Substitutions in a nanobody directed at a Pseudomonas protease

The target is a protease from Pseudomonas: MTPHTLSCKAALRLLATLTMFYGAMTMASSLRLADPSELVGHWQLQQAAQPGESCTLDLLQGSALGDGAECLSRWIGEAAVGWFPEPDGISITGREGSRVIFFSRQQEGLYEARLKSDGLIVLQRAAN

The starting nanobody, numbered sequentially along its chain, is: QVQLQESGGGLVQAGGSLRLSCTASGRTSSVNTIGWFRQAPGKDREFVAAILLVVGITDNAGSVKGRFTISRDNAKNTVYLQMNSLKPEDTAVYYCAARSQLIARDPSKYDYWGQGTQVTVSS

Here is the predicted structure of the unmutated complex.
Amino acid sequence: MTPHTLSCKAALRLLATLTMFYGAMTMASSLRLADPSELVGHWQLQQAAQPGESCTLDLLQGSALGDGAECLSRWIGEAAVGWFPEPDGISITGREGSRVIFFSRQQEGLYEARLKSDGLIVLQRAAN
Amino acid sequence: QVQLQESGGGLVQAGGSLRLSCTASGRTSSVNTIGWFRQAPGKDREFVAAILLVVGITDNAGSVKGRFTISRDNAKNTVYLQMNSLKPEDTAVYYCAARSQLIARDPSKYDYWGQGTQVTVSS
């Protein structure tokens, strides 16, 4: 009646290996690097320590920062010159091109970073 | 699309405490900031405190710093204002308000408002 039935051990091993590969593939495929054009635009910065003092931050094409770069530079204590997207956030770069602060994605259009003082700052896409 | 309901107001003696609640309903996923404002007779609305719900950043007006604490329970869509060491000058109608952006102190930046709850502090 069942000449082609696999043994329980063989069937369980096949299912386990398929789920492991499928799970690994789905986790890897869920990481996406945002296209820079998706992030270009006007953003707002806010510090937890002084939330009433916020700044704009413009992310420009070509990995450049516009308005607000000086404000961010004051908060982080070093020059903020450029930016680039990462799968889980946005890196801000300094004059020599290395990362000076990383904004971690919390939800669509909302990111957070920690200063060297451990102070929290938030970056949110501005409303039009 | 978003409705706000304040509760917890009332009459209290100076030096006392009161806890206000603001419960949000409707399209609450679009709300990122809830703030408390107050208006005394003959005065403009003034900022009291605000909280950025996702991250938990808070901001308090200088006049209430150290006395008032804003907090949240995101599972209940509720924000609390704990008011301690109350003074007669704290007498006002207290409003909660909501917006989709970061904390702002300007009431004109808030899109949704509750009906208000009266707080009266007697001497």

Every structure and every effect on binding described here is a computed prediction, not a measurement.

I57L is predicted to have essentially no effect on binding. In the binder's CDR2 loop, Ile57 rests against the target's Ala48, Pro51, Leu120 and Val122. Leucine, equally large and hydrophobic but branched differently, keeps all of these except Leu120. The starting design remains the current lead.

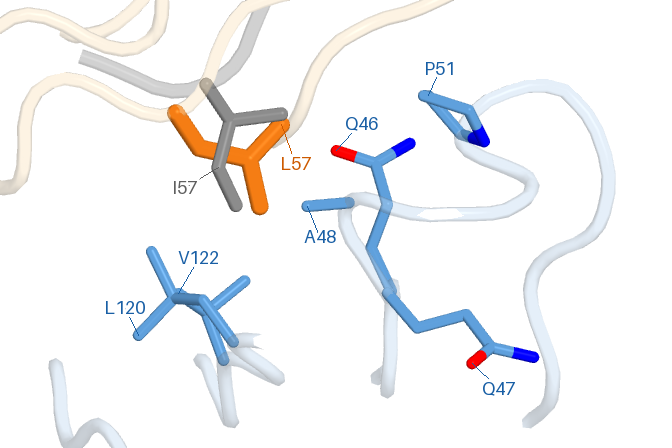
I57L, with the old side chain in gray, the new one in orange and target residues, including Ala48, Pro51, Leu120 and Val122, in blue. Only one of the repeated predictions is pictured each time, with dashes for its possible hydrogen bonds; the text follows the consensus of the predictions, so the two can differ.

With I57L and T58F together, the predicted interaction is favored, and this mutant becomes the current lead. Leu57 now covers the old isoleucine's partners plus the target's Gln46 and Gln47, while the binder's Val55 and Leu102 gain target Gln106 and Leu45, respectively. Since I57L alone is neutral, T58F matters, alone or in concert with it. Phe58 only grazes target Pro51, so it may act by repositioning the loop.

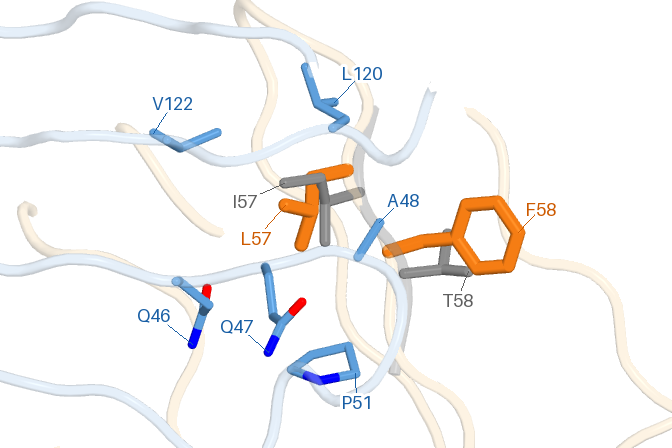
I57L and T58F beside target Gln46, Gln47, Ala48, Pro51, Leu120 and Val122.

For L53P with K109E, the computed effect on binding is favorable, and both are carried forward. Neither binder position, 53 in CDR2 or 109 in CDR3, touches the target consistently before or after, so the contacts do not explain the gain. Proline restricts the backbone and glutamate reverses a charge, and either could contribute.

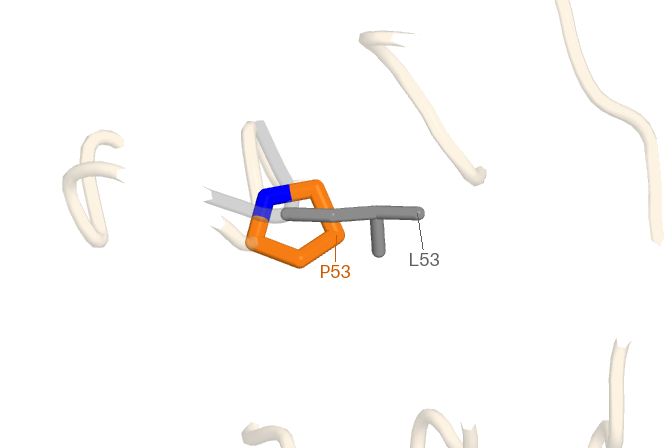
L53P, with no target residue near enough to be drawn.

Should L57Y and E109K be made, recognition of the target is expected to deteriorate sharply. In the current lead, Leu57 nestles among the target's Gln46, Gln47, Ala48, Leu120 and Val122, whereas the mutant cannot be placed reliably. A tyrosine ring may be too bulky for that space, although the return to lysine at binder position 109 could also be responsible.

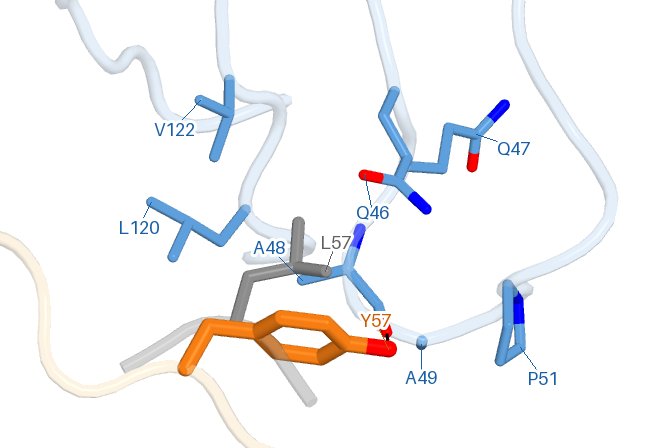
L57Y among target residues including Gln46, Ala48, Leu120 and Val122.

For V54R with D59S, modelled binding shows a large loss relative to the current lead. The binder's Val54 normally lies against target Leu110, and its Asp59 against target Pro51, but the mutant has no dependable bound arrangement. A long, charged arginine seems a poor partner for leucine, though its effect cannot be separated from the removal of the aspartate.

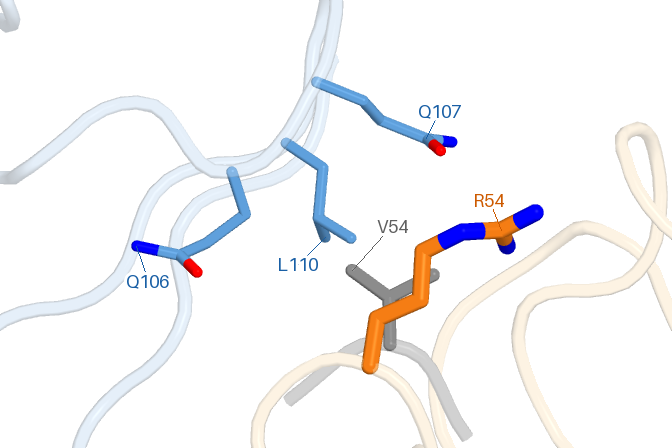
V54R near target Gln106, Gln107 and Leu110.

With Q101H and L102Q, the binder is predicted to hold the target far less tightly. In CDR3, Gln101 hydrogen bonds to the backbone of target Ala127, and Leu102 lies across the target's Gln44, Leu45, Gln46, Val122 and Gln124, with a backbone hydrogen bond to the last. The mutant's placement is uncertain. A polar glutamine may cover these strands poorly, and histidine may fail to reproduce the bond to Ala127.

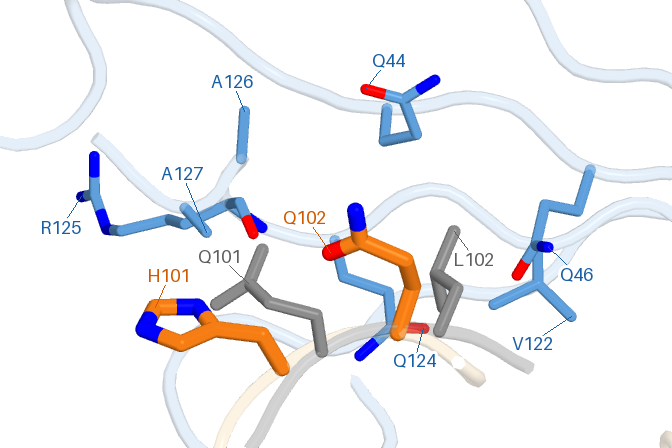
Q101H and L102Q with target residues including Gln44, Gln46, Gln124 and Ala127.

F58N combined with S100I greatly weakens predicted binding. Locally little changes: Asn58 skims target Pro51 as phenylalanine does, and Ile100 preserves the backbone hydrogen bond to target Gln124. The binder's neighboring Gln101, however, loses both its hydrogen bond and its packing with target Ala127. A branched side chain at position 100 might displace it, but neither substitution is tested alone.

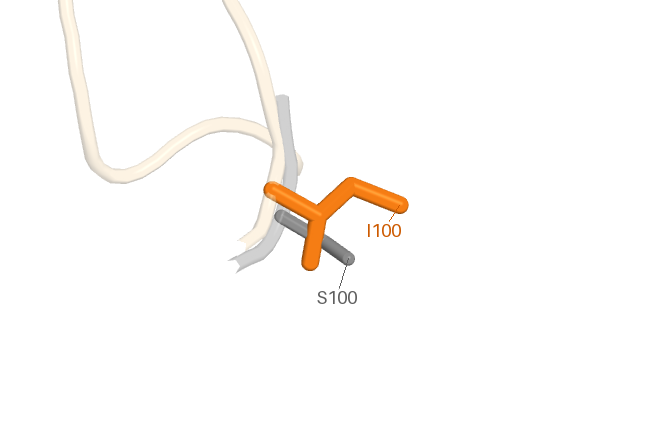
S100I, with no target residue within drawing range.

Under D59Y, the computed interaction is strongly disfavored. The binder's Asp59 contacts target Pro51, and tyrosine keeps that contact while extending to the target's Ala49 and Gly52. A broader footprint is therefore not necessarily a better one. The contacts leave the loss unexplained, though the aspartate's charge or compact shape may matter.

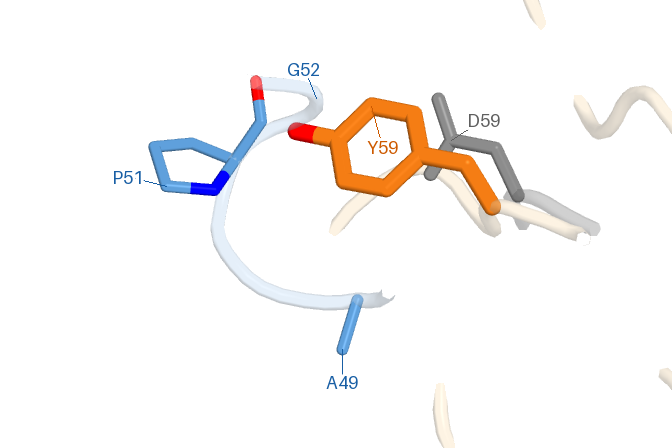
D59Y beside target Ala49, Pro51 and Gly52.

The predicted effect of L52V on binding is favorable, and the substitution joins the current lead. Leu52 in CDR2 leans on target Val122, whereas the shorter valine only brushes target Leu110, and the binder's Leu102 also gives up target Leu45. Added contact thus cannot account for the gain. Valine may instead suit the local backbone conformation.

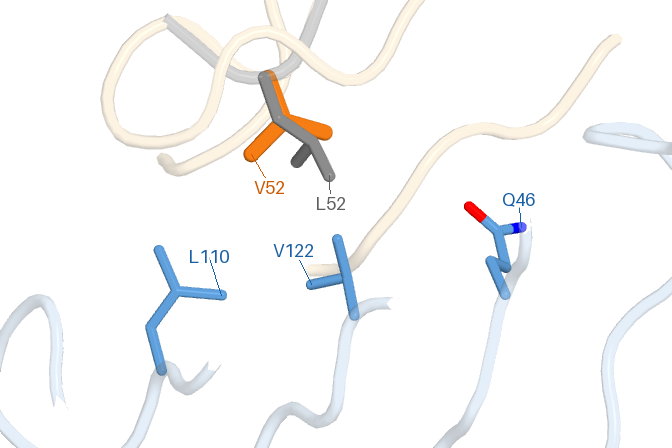
L52V with target Gln46, Leu110 and Val122.

If D59T is made, modelled recognition deteriorates markedly. Where the binder's Asp59 sits firmly against target Pro51, threonine hardly reaches it. Since both a large and a small neutral replacement fare badly on their own, excess bulk is an insufficient explanation, and the carboxylate itself may be useful.

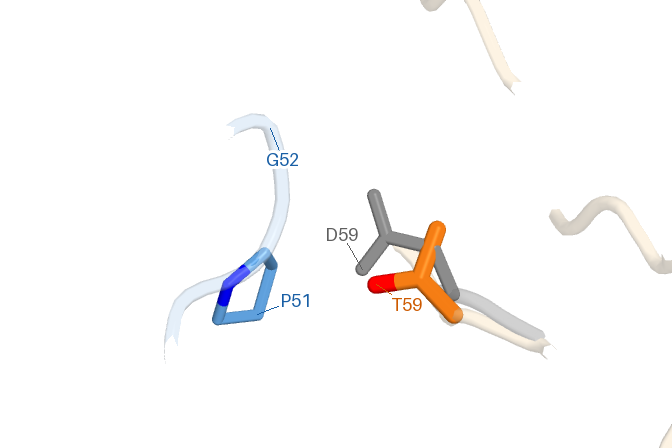
D59T next to target Pro51 and Gly52.

For D59N with Q101L, predicted binding falls far below that of the current lead. Asn59 leaves target Pro51 and makes only glancing contact with target Ala49 and Gly52. Leu101 lies against target Ala126 and Ala127 but has no amide to supply glutamine's hydrogen bond. Either loss could be costly, and the first agrees with the other replacements of Asp59.

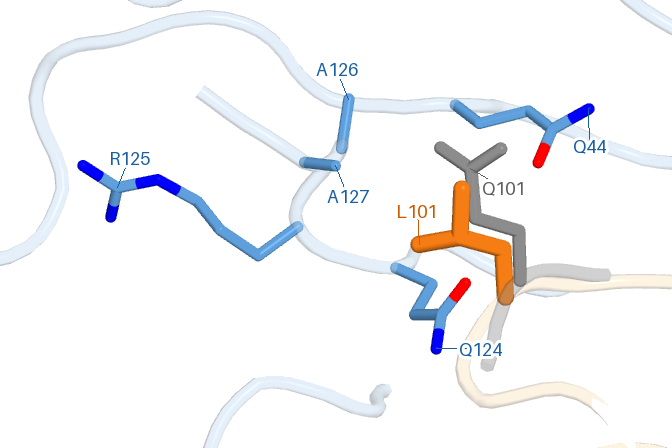
Q101L near target residues including Gln124, Ala126 and Ala127.

With V55R and Q101G, the binder is expected to bind much less tightly. Its Val55 ordinarily fits among the target's Gln106, Leu110, Glu112 and Val122, and no trustworthy complex emerges for the mutant. Arginine could in principle pair with Glu112, but may be too long for a site that holds valine. Glycine, meanwhile, removes the side chain that bonds to target Ala127.

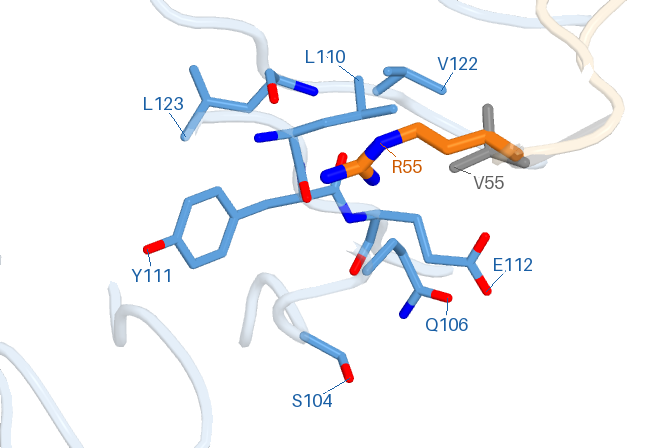
V55R, laid onto the earlier design's pose, among target residues including Gln106, Leu110, Glu112 and Val122.

Q101Y together with L102S severely weakens computed binding. Tyr101 meets target Ala126 and Ala127 without the former hydrogen bond, and Ser102 makes only faint contact with the target's Gln44, Gln46 and Gln124. Binder positions 100 and 102 both lose their backbone hydrogen bonds to Gln124, although the binder's Val52 settles against target Leu110. This suggests that the original side chains help hold the CDR3 backbone against the target strand.

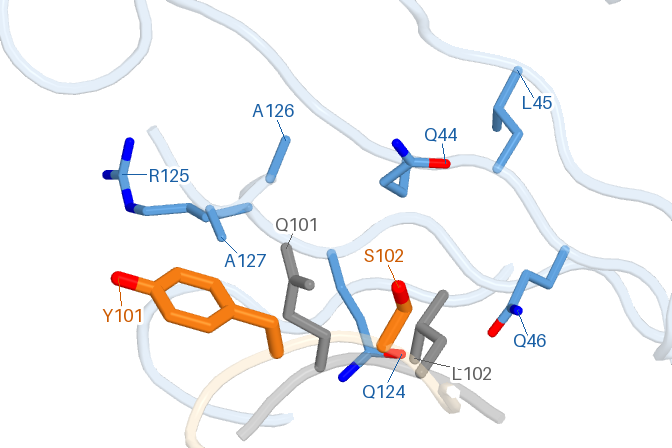
Q101Y and L102S beside target residues including Gln44, Gln46, Gln124 and Ala127.

Under V52M and F58T, the predicted interaction is about unchanged, and the current lead stays. Met52 reaches target Val122, and Thr58 remains at the fringe of target Pro51. The binder's Leu102 trades target Val122 for Leu45, while its Gln101 loses the hydrogen bond to target Ala127. Gains and losses may balance, so neither that bond nor the ring at position 58 seems indispensable.

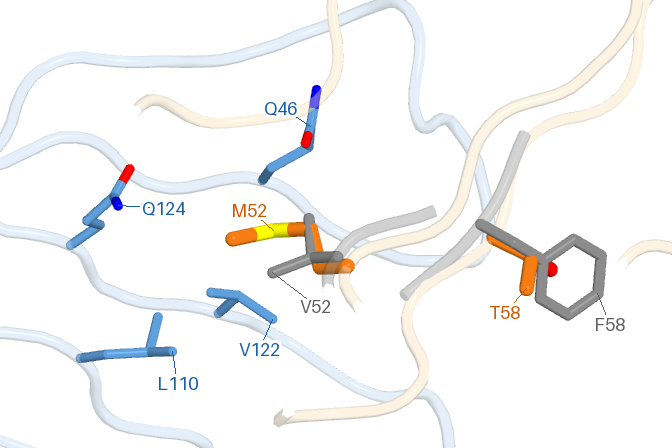
V52M and F58T with target Gln46, Leu110, Val122 and Gln124.

For G56Y with F58T, the modelled effect on binding is highly unfavorable. Tyr56, like the glycine it replaces, scarcely meets target Leu120, and Thr58 has no lasting contact, so the interface offers little explanation. Glycine permits backbone angles that tyrosine resists, and CDR2 may need that freedom. F58T could also contribute, since the mutant that tolerates it also carries V52M.

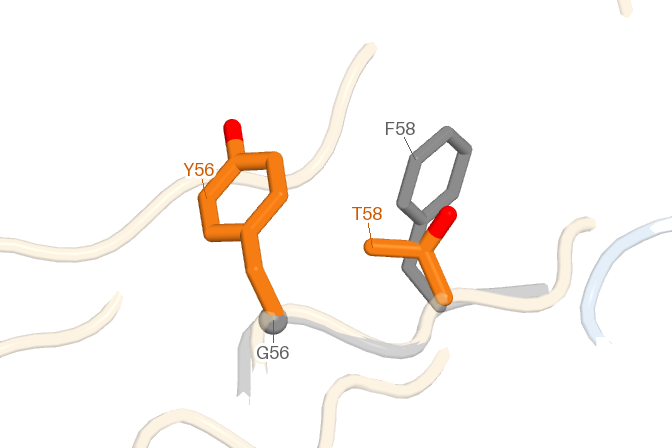
G56Y and F58T, with no target residue close enough to appear.

Should V54I be made, recognition is predicted to continue much as before, and the substitution is not retained. Isoleucine preserves valine's contact with target Leu110 and adds target Gln107, while the binder's Leu102 loses target Gln44. The site apparently accepts a slightly larger aliphatic group without benefiting from it.

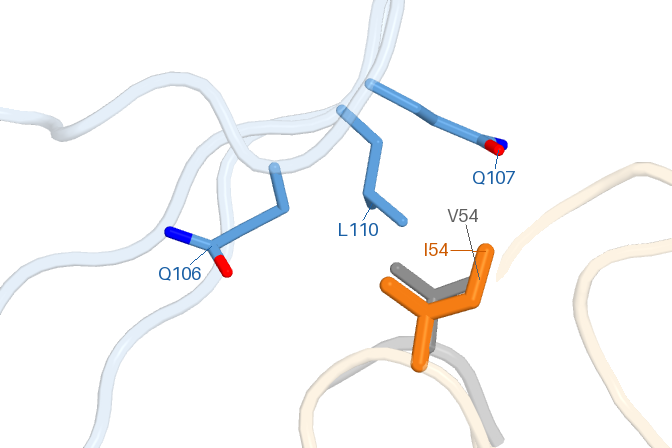
V54I beside target Gln106, Gln107 and Leu110.

For L57V with L102I, the computed result is a large loss of binding relative to the current lead. These binder leucines both spread widely over the target, sharing its Gln46 and Val122, and without them no convincing pose is found. Both replacements are hydrophobic but branch closer to the backbone, so reach and shape probably matter. Isoleucine serves at position 57 in the starting design, which argues against blaming branching alone there.

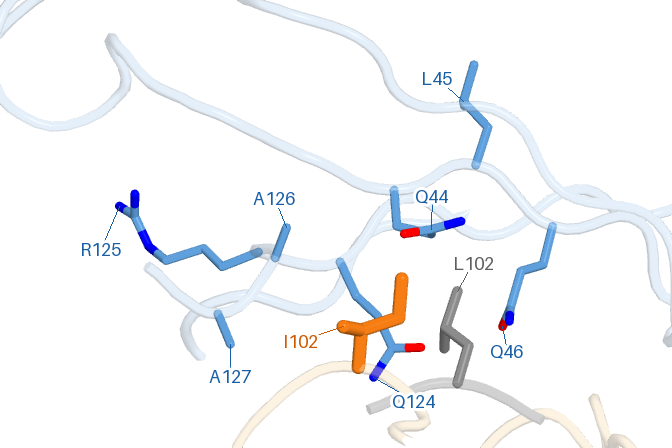
L102I among target residues including Gln44, Leu45, Gln46 and Gln124.

With L57E and S100R, the binder is predicted to bind far less tightly. Its position on the target becomes uncertain, leaving only the old contacts as a guide. Glutamate would bring a charge against the target's nonpolar Ala48, Leu120 and Val122, and arginine would add bulk where the binder's Ser100 forms a backbone hydrogen bond to target Gln124. Either could disrupt the fit.

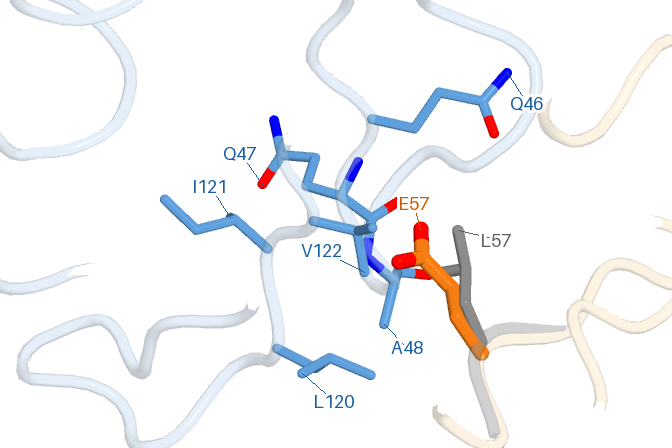
L57E, laid onto the earlier design's pose, near target residues including Gln46, Ala48, Leu120 and Val122.

The best design overall carries L52V, L53P, I57L, T58F and K109E. It is predicted to bind far better than the starting nanobody, and its interface is modelled with confidence.

Its sequence is: QVQLQESGGGLVQAGGSLRLSCTASGRTSSVNTIGWFRQAPGKDREFVAAIVPVVGLFDNAGSVKGRFTISRDNAKNTVYLQMNSLKPEDTAVYYCAARSQLIARDPSEYDYWGQGTQVTVSS

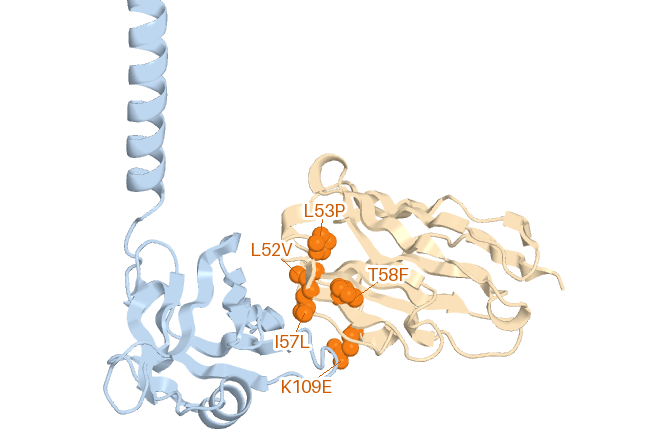
The final complex, with the target in pale blue, the binder in pale orange and the side chains that differ from the start as orange spheres.

The predictions favor a binder that covers the target's strands with aliphatic side chains of moderate size. In CDR2, valine or isoleucine at position 54 meets target Leu110, Val55 fits among target Gln106, Leu110, Glu112 and Val122, and Leu57 spans target Gln46 to Ala48 along with Leu120 and Val122. In CDR3, Leu102 covers target Gln44, Gln46, Val122 and Gln124.

Polar contacts surround this patch. The binder's Ser100 and Leu102 make backbone hydrogen bonds to target Gln124, and its Ile103 makes one to target Gln46. Binder Gln101 bonds to the backbone of target Ala127, and Asn32 in CDR1 to target Gln107. Beside target Pro51, the predictions consistently prefer aspartate at binder position 59.

They disfavor replacing that aspartate and, on the less direct evidence of paired substitutions, putting charges at binder positions 54, 55 or 57, adding bulk at 56, 57 or 100, shortening Leu57, or exchanging Gln101 or Leu102. Every predicted gain involves positions at or beyond the edge of the interface, so the favored design keeps its central side chains aliphatic and supports them with Val52, Phe58 and the pair Pro53 and Glu109.